# Side-chain substitutions in a nanobody against an IclR-type helix-turn-helix protein

This site asks a binder to cover hydrophobic and aromatic side chains along a helix and neighbouring strands while accommodating the acidic and basic groups beside them. The target is an HTH iclR-type domain-containing protein from Candidatus Nitrosotenuis uzonensis, and the binder is a 125-residue nanobody. All structures and binding changes described here are computed, not measured.

Target sequence: MHLDEIDVKNDLKSPMIFDNVTKRILAEITSAPKSAIEISKSTNIPLTTAYRRLHSLVEQKLVRISGIIIEGKKNFLYESKIKTA

Starting nanobody: QVQLQESGGGLVQPGGSLRLSCAASGLTGGIYYAGWFRQAPGKEREFVAMIVWSSGSTDYADSVKGRFTISRDNGKNTVYLQMDSLKPEDTAVYYCAAMVLLRGPDGSPYQKPSWGQGTQVTVSS

Numbering is sequential along each chain, without an antibody numbering scheme. Every substitution is in the binder, and each mutant is built from and compared with the working design, the best so far.

## Val52→Leu and Ser54→Arg

With Val52→Leu and Ser54→Arg introduced, predicted affinity holds roughly steady. In CDR2, Val52 rests against target Glu59, whereas the longer leucine meets target Val58. Position 54 only grazes target Glu59 as either serine or arginine, and binder Tyr60 loses its backbone hydrogen bond to target Arg64. The starting sequence remains the working design.

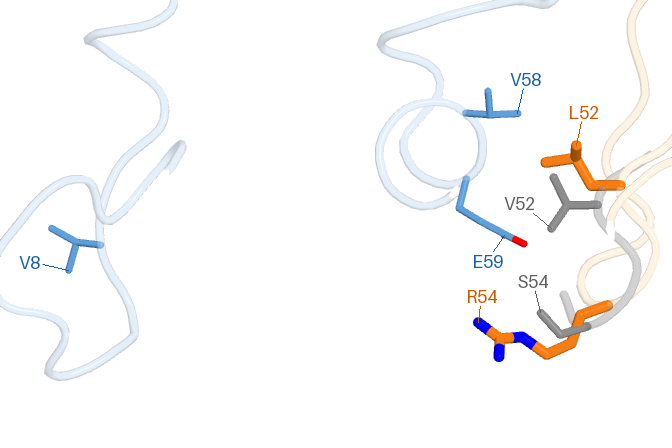
Val52→Leu and Ser54→Arg near target Val8, Val58 and Glu59, with old side chains gray, new ones orange and target residues blue. These views use one predicted model apiece and draw its polar contacts as dashes; a bond that most other predictions lack is treated as absent in the text.

## Tyr33→Asp and Asp59→Asn

The Tyr33→Asp, Asp59→Asn mutant is a worse predicted binder than the working design. Tyr33 in CDR1 lies against target His55, Ile65 and Phe76 and hydrogen-bonds to target Tyr78. Asp59 in CDR2 forms salt bridges with target Arg64 and Lys81. Losing either the ring or the charge could be costly, but the mutant has no reliable modelled placement, so its contacts are unknown. It is set aside.

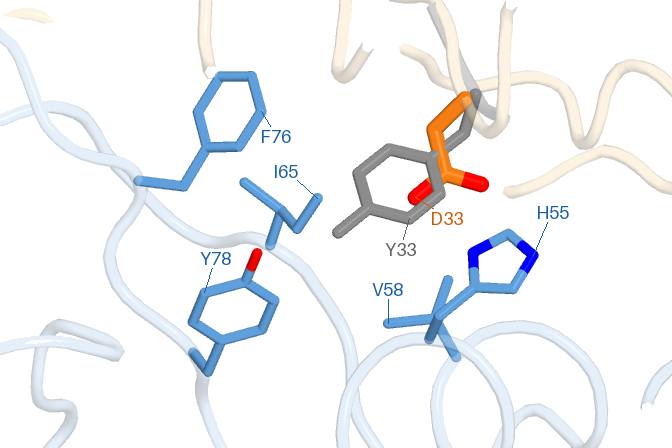
Tyr33→Asp, overlaid on the earlier pose, with target His55, Val58, Ile65, Phe76 and Tyr78.

## Tyr32→Leu and Ser57→Arg

What Tyr32→Leu and Ser57→Arg do to predicted binding is weaken it. Tyr32 in CDR1 contacts target His55, and Ser57 in CDR2 brushes target Lys61. An arginine near that lysine might be repelled, although the new arrangement is too uncertain to tell. The pair is not kept.

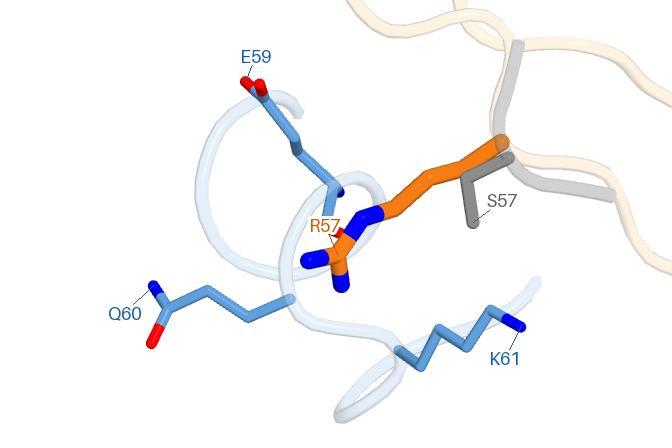
Ser57→Arg beside target Glu59, Gln60 and Lys61.

## Tyr32→Glu, Tyr33→His and Gln111→Tyr

Tyr32→Glu, Tyr33→His and Gln111→Tyr render the binder less potent in the prediction. Both tyrosines that meet target His55 become smaller and more polar, while a bulky ring replaces the CDR3 glutamine lying on target Tyr51. Poorer coverage of the helix is plausible, but no dependable structure confirms it. The working design stands.

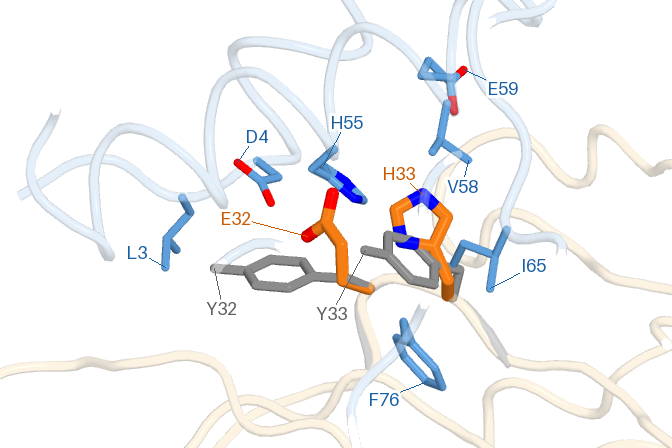
Tyr33→His and Tyr32→Glu, superposed on the earlier pose, with target His55, Val58, Ile65 and Phe76.

## Val52→Ile, Met99→Ile and Pro113→Met

If Val52→Ile, Met99→Ile and Pro113→Met are tested together, they are expected to come out behind the working design. Val52 contacts target Glu59. In CDR3, Met99 spans target Tyr51 and Phe76, and Pro113 also meets that phenylalanine. The replacements are all hydrophobic, so shape or loop geometry may be at fault, though the docking is unresolved. None is retained.

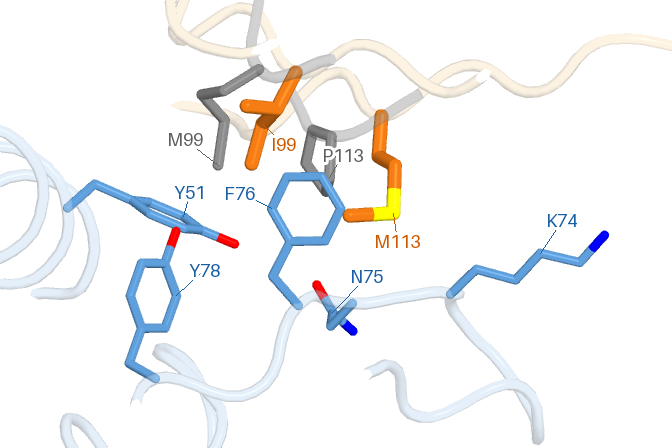
Pro113→Met and Met99→Ile near target Tyr51, Phe76 and Tyr78.

## Ser54→Asp, Ser55→Gly and Thr58→Ala

With Ser54→Asp, Ser55→Gly and Thr58→Ala in CDR2, computed affinity falls. Both serines skim target Glu59, which an aspartate could repel. Thr58 hydrogen-bonds to target Lys61 through backbone, an interaction alanine could in principle preserve. The mutant's position on the target is uncertain, and it is dropped.

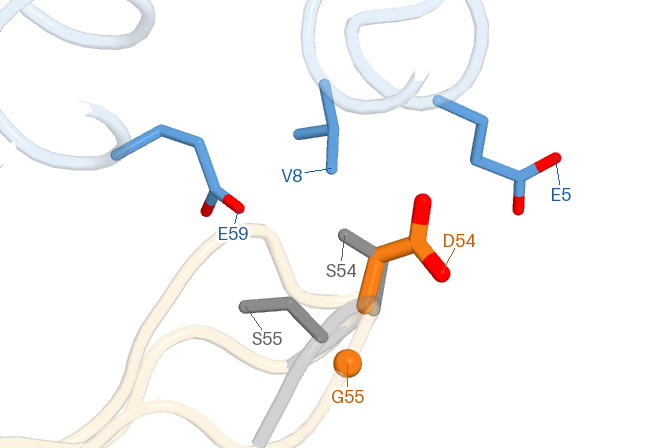
Ser54→Asp and Ser55→Gly, laid onto the earlier pose, with target Glu5, Val8 and Glu59.

## Ala97→Val and Met99→Ser

The Ala97→Val, Met99→Ser mutant is predicted to bind less well than the working design. Both original CDR3 residues press on target Phe76. Valine may crowd that ring, while serine probably cannot span it and target Tyr51 as methionine does. No trustworthy structure distinguishes these explanations, and neither change is kept.

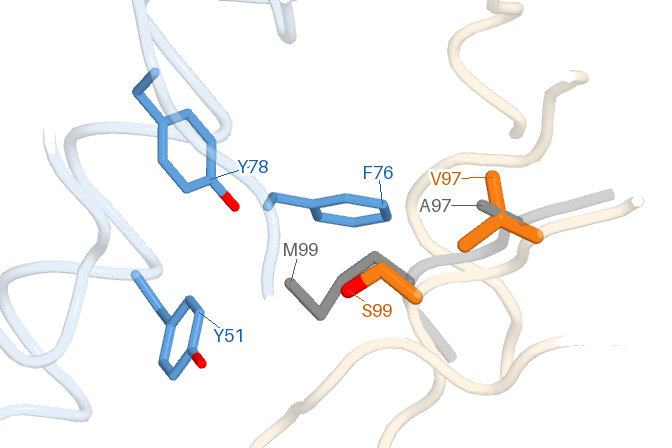
Met99→Ser and Ala97→Val with target Tyr51, Phe76 and Tyr78.

## Tyr32→Leu, Tyr33→Gly and Arg103→Glu

Tyr32→Leu, Tyr33→Gly and Arg103→Glu together weaken modelled binding. Position 32 changes its cover over target His55, and Arg103 in CDR3 has no persistent target contact to lose. Glycine removes the whole Tyr33 side chain, making it the likeliest cause, though the new contacts cannot be established. The mutant is discarded.

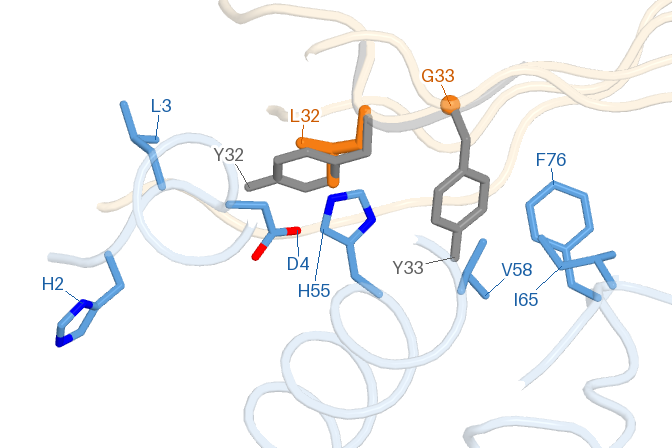
Tyr33→Gly and Tyr32→Leu, overlaid on the earlier pose, with target His55, Val58, Ile65 and Phe76.

## Tyr32→Phe and Ser55→Lys

Tyr32→Phe and Ser55→Lys leave predicted potency about the same. Phenylalanine preserves the ring that meets target His55, suggesting that the hydroxyl is dispensable. Lysine puts a positive charge where serine grazes target Glu59, without evident net benefit. Both readings are tentative because the placement is unreliable, and the working design is unchanged.

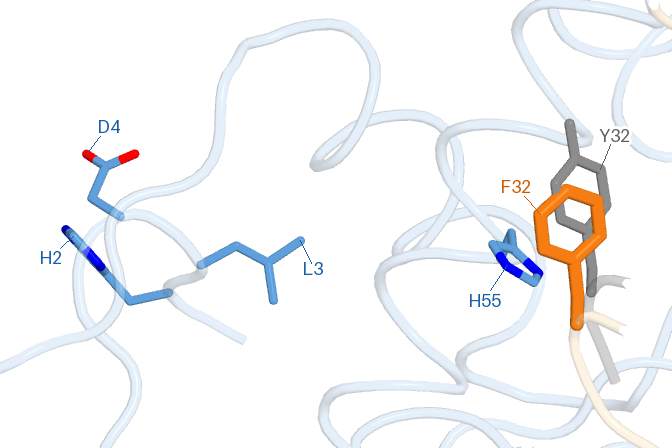
Tyr32→Phe near target His2, Leu3, Asp4 and His55.

## Tyr33→Pro and Leu101→Val

A mutant carrying Tyr33→Pro and Leu101→Val is expected to trail the working design. Leu101 in CDR3 makes no consistent target contact. Proline, however, removes the ring and hydroxyl of Tyr33 and constrains the backbone, which probably matters more. The resulting complex is poorly defined, and the pair is set aside.

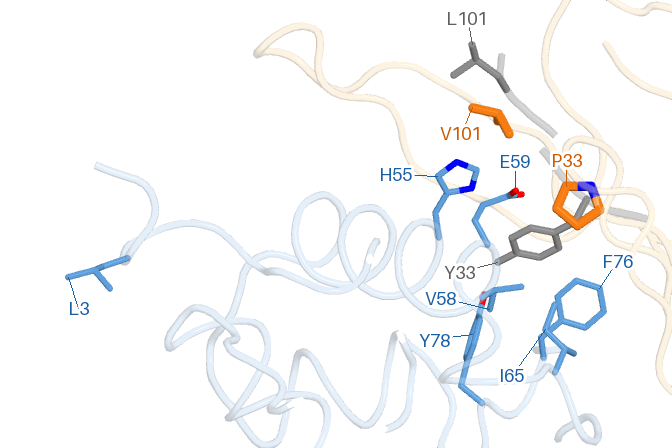
Tyr33→Pro and Leu101→Val with target residues including His55, Ile65, Phe76 and Tyr78.

## Tyr33→Arg, Asp59→Glu and Pro113→Phe

With Tyr33→Arg, Asp59→Glu and Pro113→Phe introduced, predicted affinity drops. Arginine brings charge to a largely nonpolar patch, glutamate lengthens the acid paired with target Arg64 and Lys81, and phenylalanine adds bulk beside target Phe76. Any of these could disturb the fit, which cannot be modelled with confidence. None carries forward.

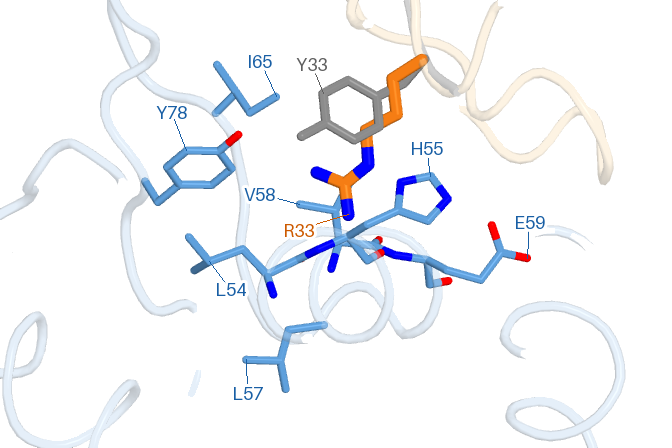
Tyr33→Arg, superposed on the earlier pose, with target His55, Val58, Glu59, Ile65 and Tyr78.

## Tyr32→His, Met50→Arg and Pro113→Gln

The Tyr32→His, Met50→Arg, Pro113→Gln mutant is a weaker computed binder than the working design. The original residues lie on target His55, Ile65 and Phe76, respectively. Every replacement is more polar, and arginine at CDR2 position 50 may suit the isoleucine especially badly. No clear binding mode emerges, and the mutant is dropped.

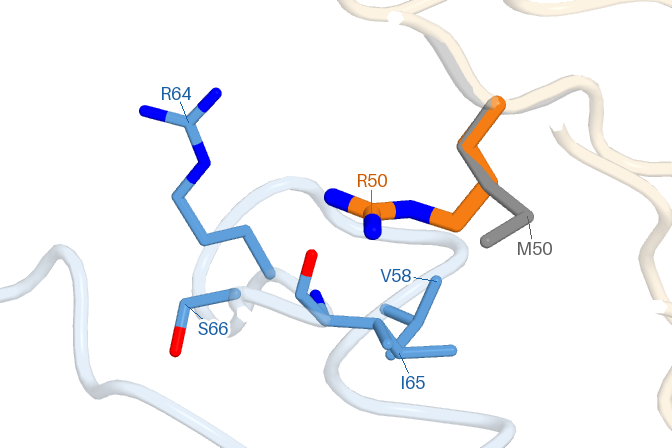
Met50→Arg, laid onto the earlier pose, with target Val58, Arg64, Ile65 and Ser66.

## Tyr33→Gln, Ala97→Leu and Ala98→Pro

The predicted effect of Tyr33→Gln, Ala97→Leu and Ala98→Pro is to weaken binding. All the original residues adjoin target Phe76, Ala98 only lightly. Glutamine gives up aromatic surface, leucine needs more room, and proline may distort the base of CDR3. Their separate effects are unknown, as is the new pose, and none is kept.

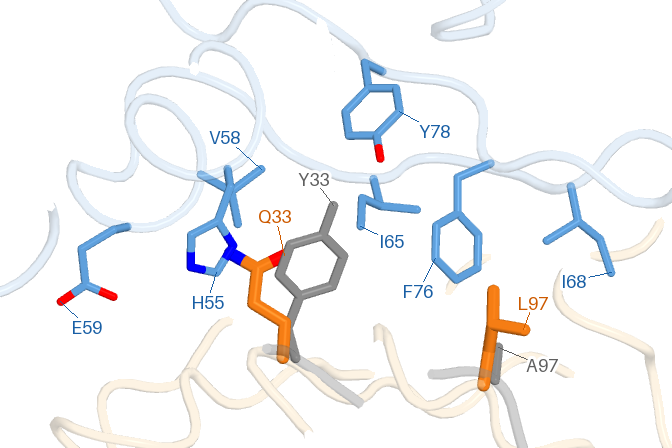
Tyr33→Gln and Ala97→Leu, overlaid on the earlier pose, with target His55, Ile65, Ile68, Phe76 and Tyr78.

## Val52→Lys, Met99→Leu and Leu101→Ile

Val52→Lys, Met99→Leu and Leu101→Ile make the binder less potent by prediction. Lysine might pair with target Glu59, but no credible structure shows this. Branched leucine may fit against target Tyr51 and Phe76 less readily than flexible methionine, while Leu101 has no stable contact to forfeit. The working design stands.

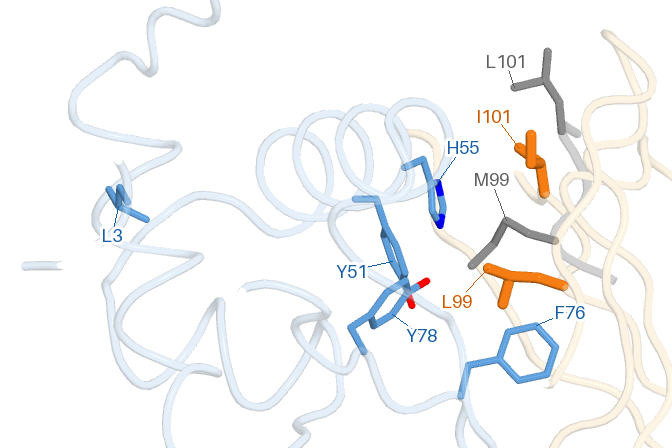
Met99→Leu and Leu101→Ile near target Tyr51, His55, Phe76 and Tyr78.

## Tyr33→Ile and Ala98→Val

If tested, Tyr33→Ile with Ala98→Val is expected to fall behind the working design. Isoleucine is hydrophobic but cannot hydrogen-bond to target Tyr78, and valine enlarges a residue at the fringe of target Phe76. Hydrophobicity alone may be insufficient at position 33, although the mutant's contacts are undetermined. The pair is discarded.

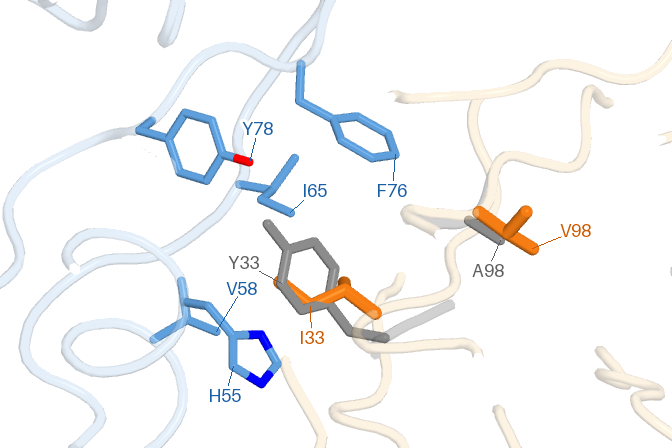
Tyr33→Ile and Ala98→Val with target His55, Val58, Ile65, Phe76 and Tyr78.

## Tyr32→Leu, Val52→Thr and Lys112→Tyr

With Tyr32→Leu, Val52→Thr and Lys112→Tyr introduced, predicted affinity rises sharply. Leu32 maintains the contact with target His55. Threonine, similar to valine in shape but bearing a hydroxyl, lies against target Val58 and Glu59 and hydrogen-bonds to the glutamate. Binder Phe37 also gains contact with target Ser66, and binder Met50 with target Val58. CDR3 position 112 has no lasting target contact before or after.

Threonine's mixed character plausibly suits this boundary between nonpolar and acidic surface, but no mutant isolates it. Leu32 also appears in earlier mutants with weaker predicted binding, so its value is unclear. All three substitutions enter the working design.

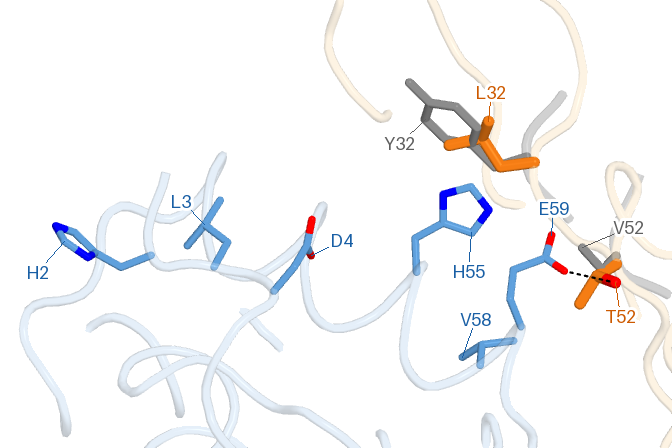
Val52→Thr and Tyr32→Leu with target His55, Val58 and Glu59.

## Trp53→Phe and Ser54→Arg

The Trp53→Phe, Ser54→Arg mutant is a better predicted binder than the updated working design. In CDR2, Phe53 gives up tryptophan's marginal contact with target Glu59, and Arg54 only skims that glutamate, as serine does. Binder Tyr33 now packs against target Tyr78 as well as hydrogen-bonding to it. The substituted residues' own contacts do not explain the gain, and Arg54 earlier accompanies Leu52 without net benefit. Both substitutions are carried forward.

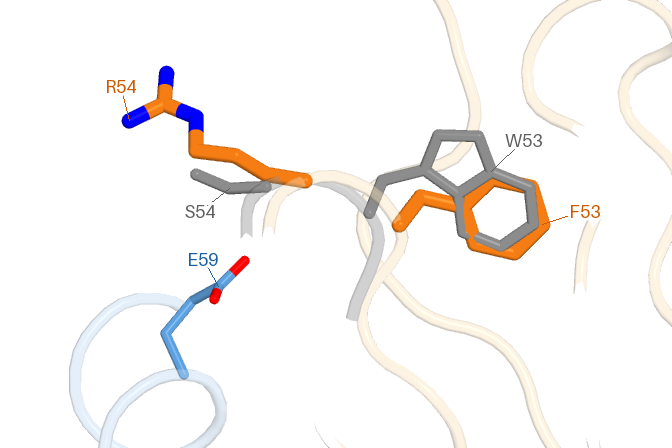
Ser54→Arg and Trp53→Phe near target Glu59.

## Tyr33→Leu, Phe53→Trp and Leu101→Arg

Tyr33→Leu, Phe53→Trp and Leu101→Arg greatly weaken predicted binding. Neither Phe53 nor Leu101 holds a steady target contact, whereas Tyr33 now lies against target His55, Val58, Ile65, Phe76 and Tyr78. Losing its ring and hydrogen bond is the likeliest cause, though restoring tryptophan or adding charge may contribute. The mutant cannot be placed reliably and is not kept.

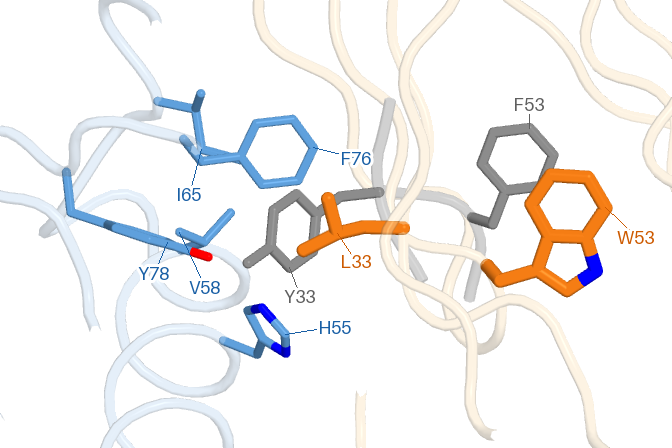
Tyr33→Leu and Phe53→Trp with target His55, Val58, Ile65, Phe76 and Tyr78.

## The final design

The best design carries Tyr32→Leu, Val52→Thr, Trp53→Phe, Ser54→Arg and Lys112→Tyr. It is predicted to bind far better than the starting nanobody, with moderate confidence in the interface. In this model, binder Ser55 supplies the hydrogen bond to target Glu59, while Thr52 keeps only its packing contacts.

Final sequence: QVQLQESGGGLVQPGGSLRLSCAASGLTGGILYAGWFRQAPGKEREFVAMITFRSGSTDYADSVKGRFTISRDNGKNTVYLQMDSLKPEDTAVYYCAAMVLLRGPDGSPYQYPSWGQGTQVTVSS

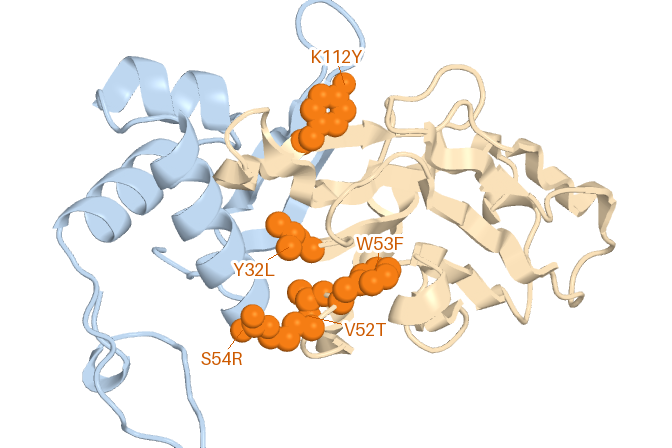
The whole final complex, with the target pale blue, the binder pale orange and side chains that differ from the start shown as orange spheres.

## What this target wants from a binder

The predictions favor tyrosine at binder position 33, where a ring covers the patch between the target's helix and strands and a hydroxyl reaches target Tyr78. Every mutant replacing it has weaker predicted binding, although each includes other substitutions. Around target Phe76 and Tyr51, they favor keeping small Ala97, flexible Met99, Pro113 and Gln111, the last of which hydrogen-bonds to the backbone of target Tyr51 in the final model.

In CDR2, the favored arrangement has nonpolar Met50 on target Val58 and Ile65, acidic Asp59 facing target Arg64 and Lys81, and the small hydroxyl-bearing Thr52 and Ser55 near target Glu59. Binder Thr58 adds a backbone hydrogen bond to target Lys61. Position 32 accommodates leucine or tyrosine against target His55, and perhaps phenylalanine. Phe53, Arg54 and Tyr112 accompany predicted gains without a clear direct role. Framework residues Phe37, Arg45, Phe47 and Trp115 cover the target's strands, but are never varied.

The predictions argue against replacing Tyr33, adding bulk or polarity around target Phe76, putting charge against target Ile65, or altering Asp59. Because the substitutions always come in groups, these cautions are inferences about individual positions.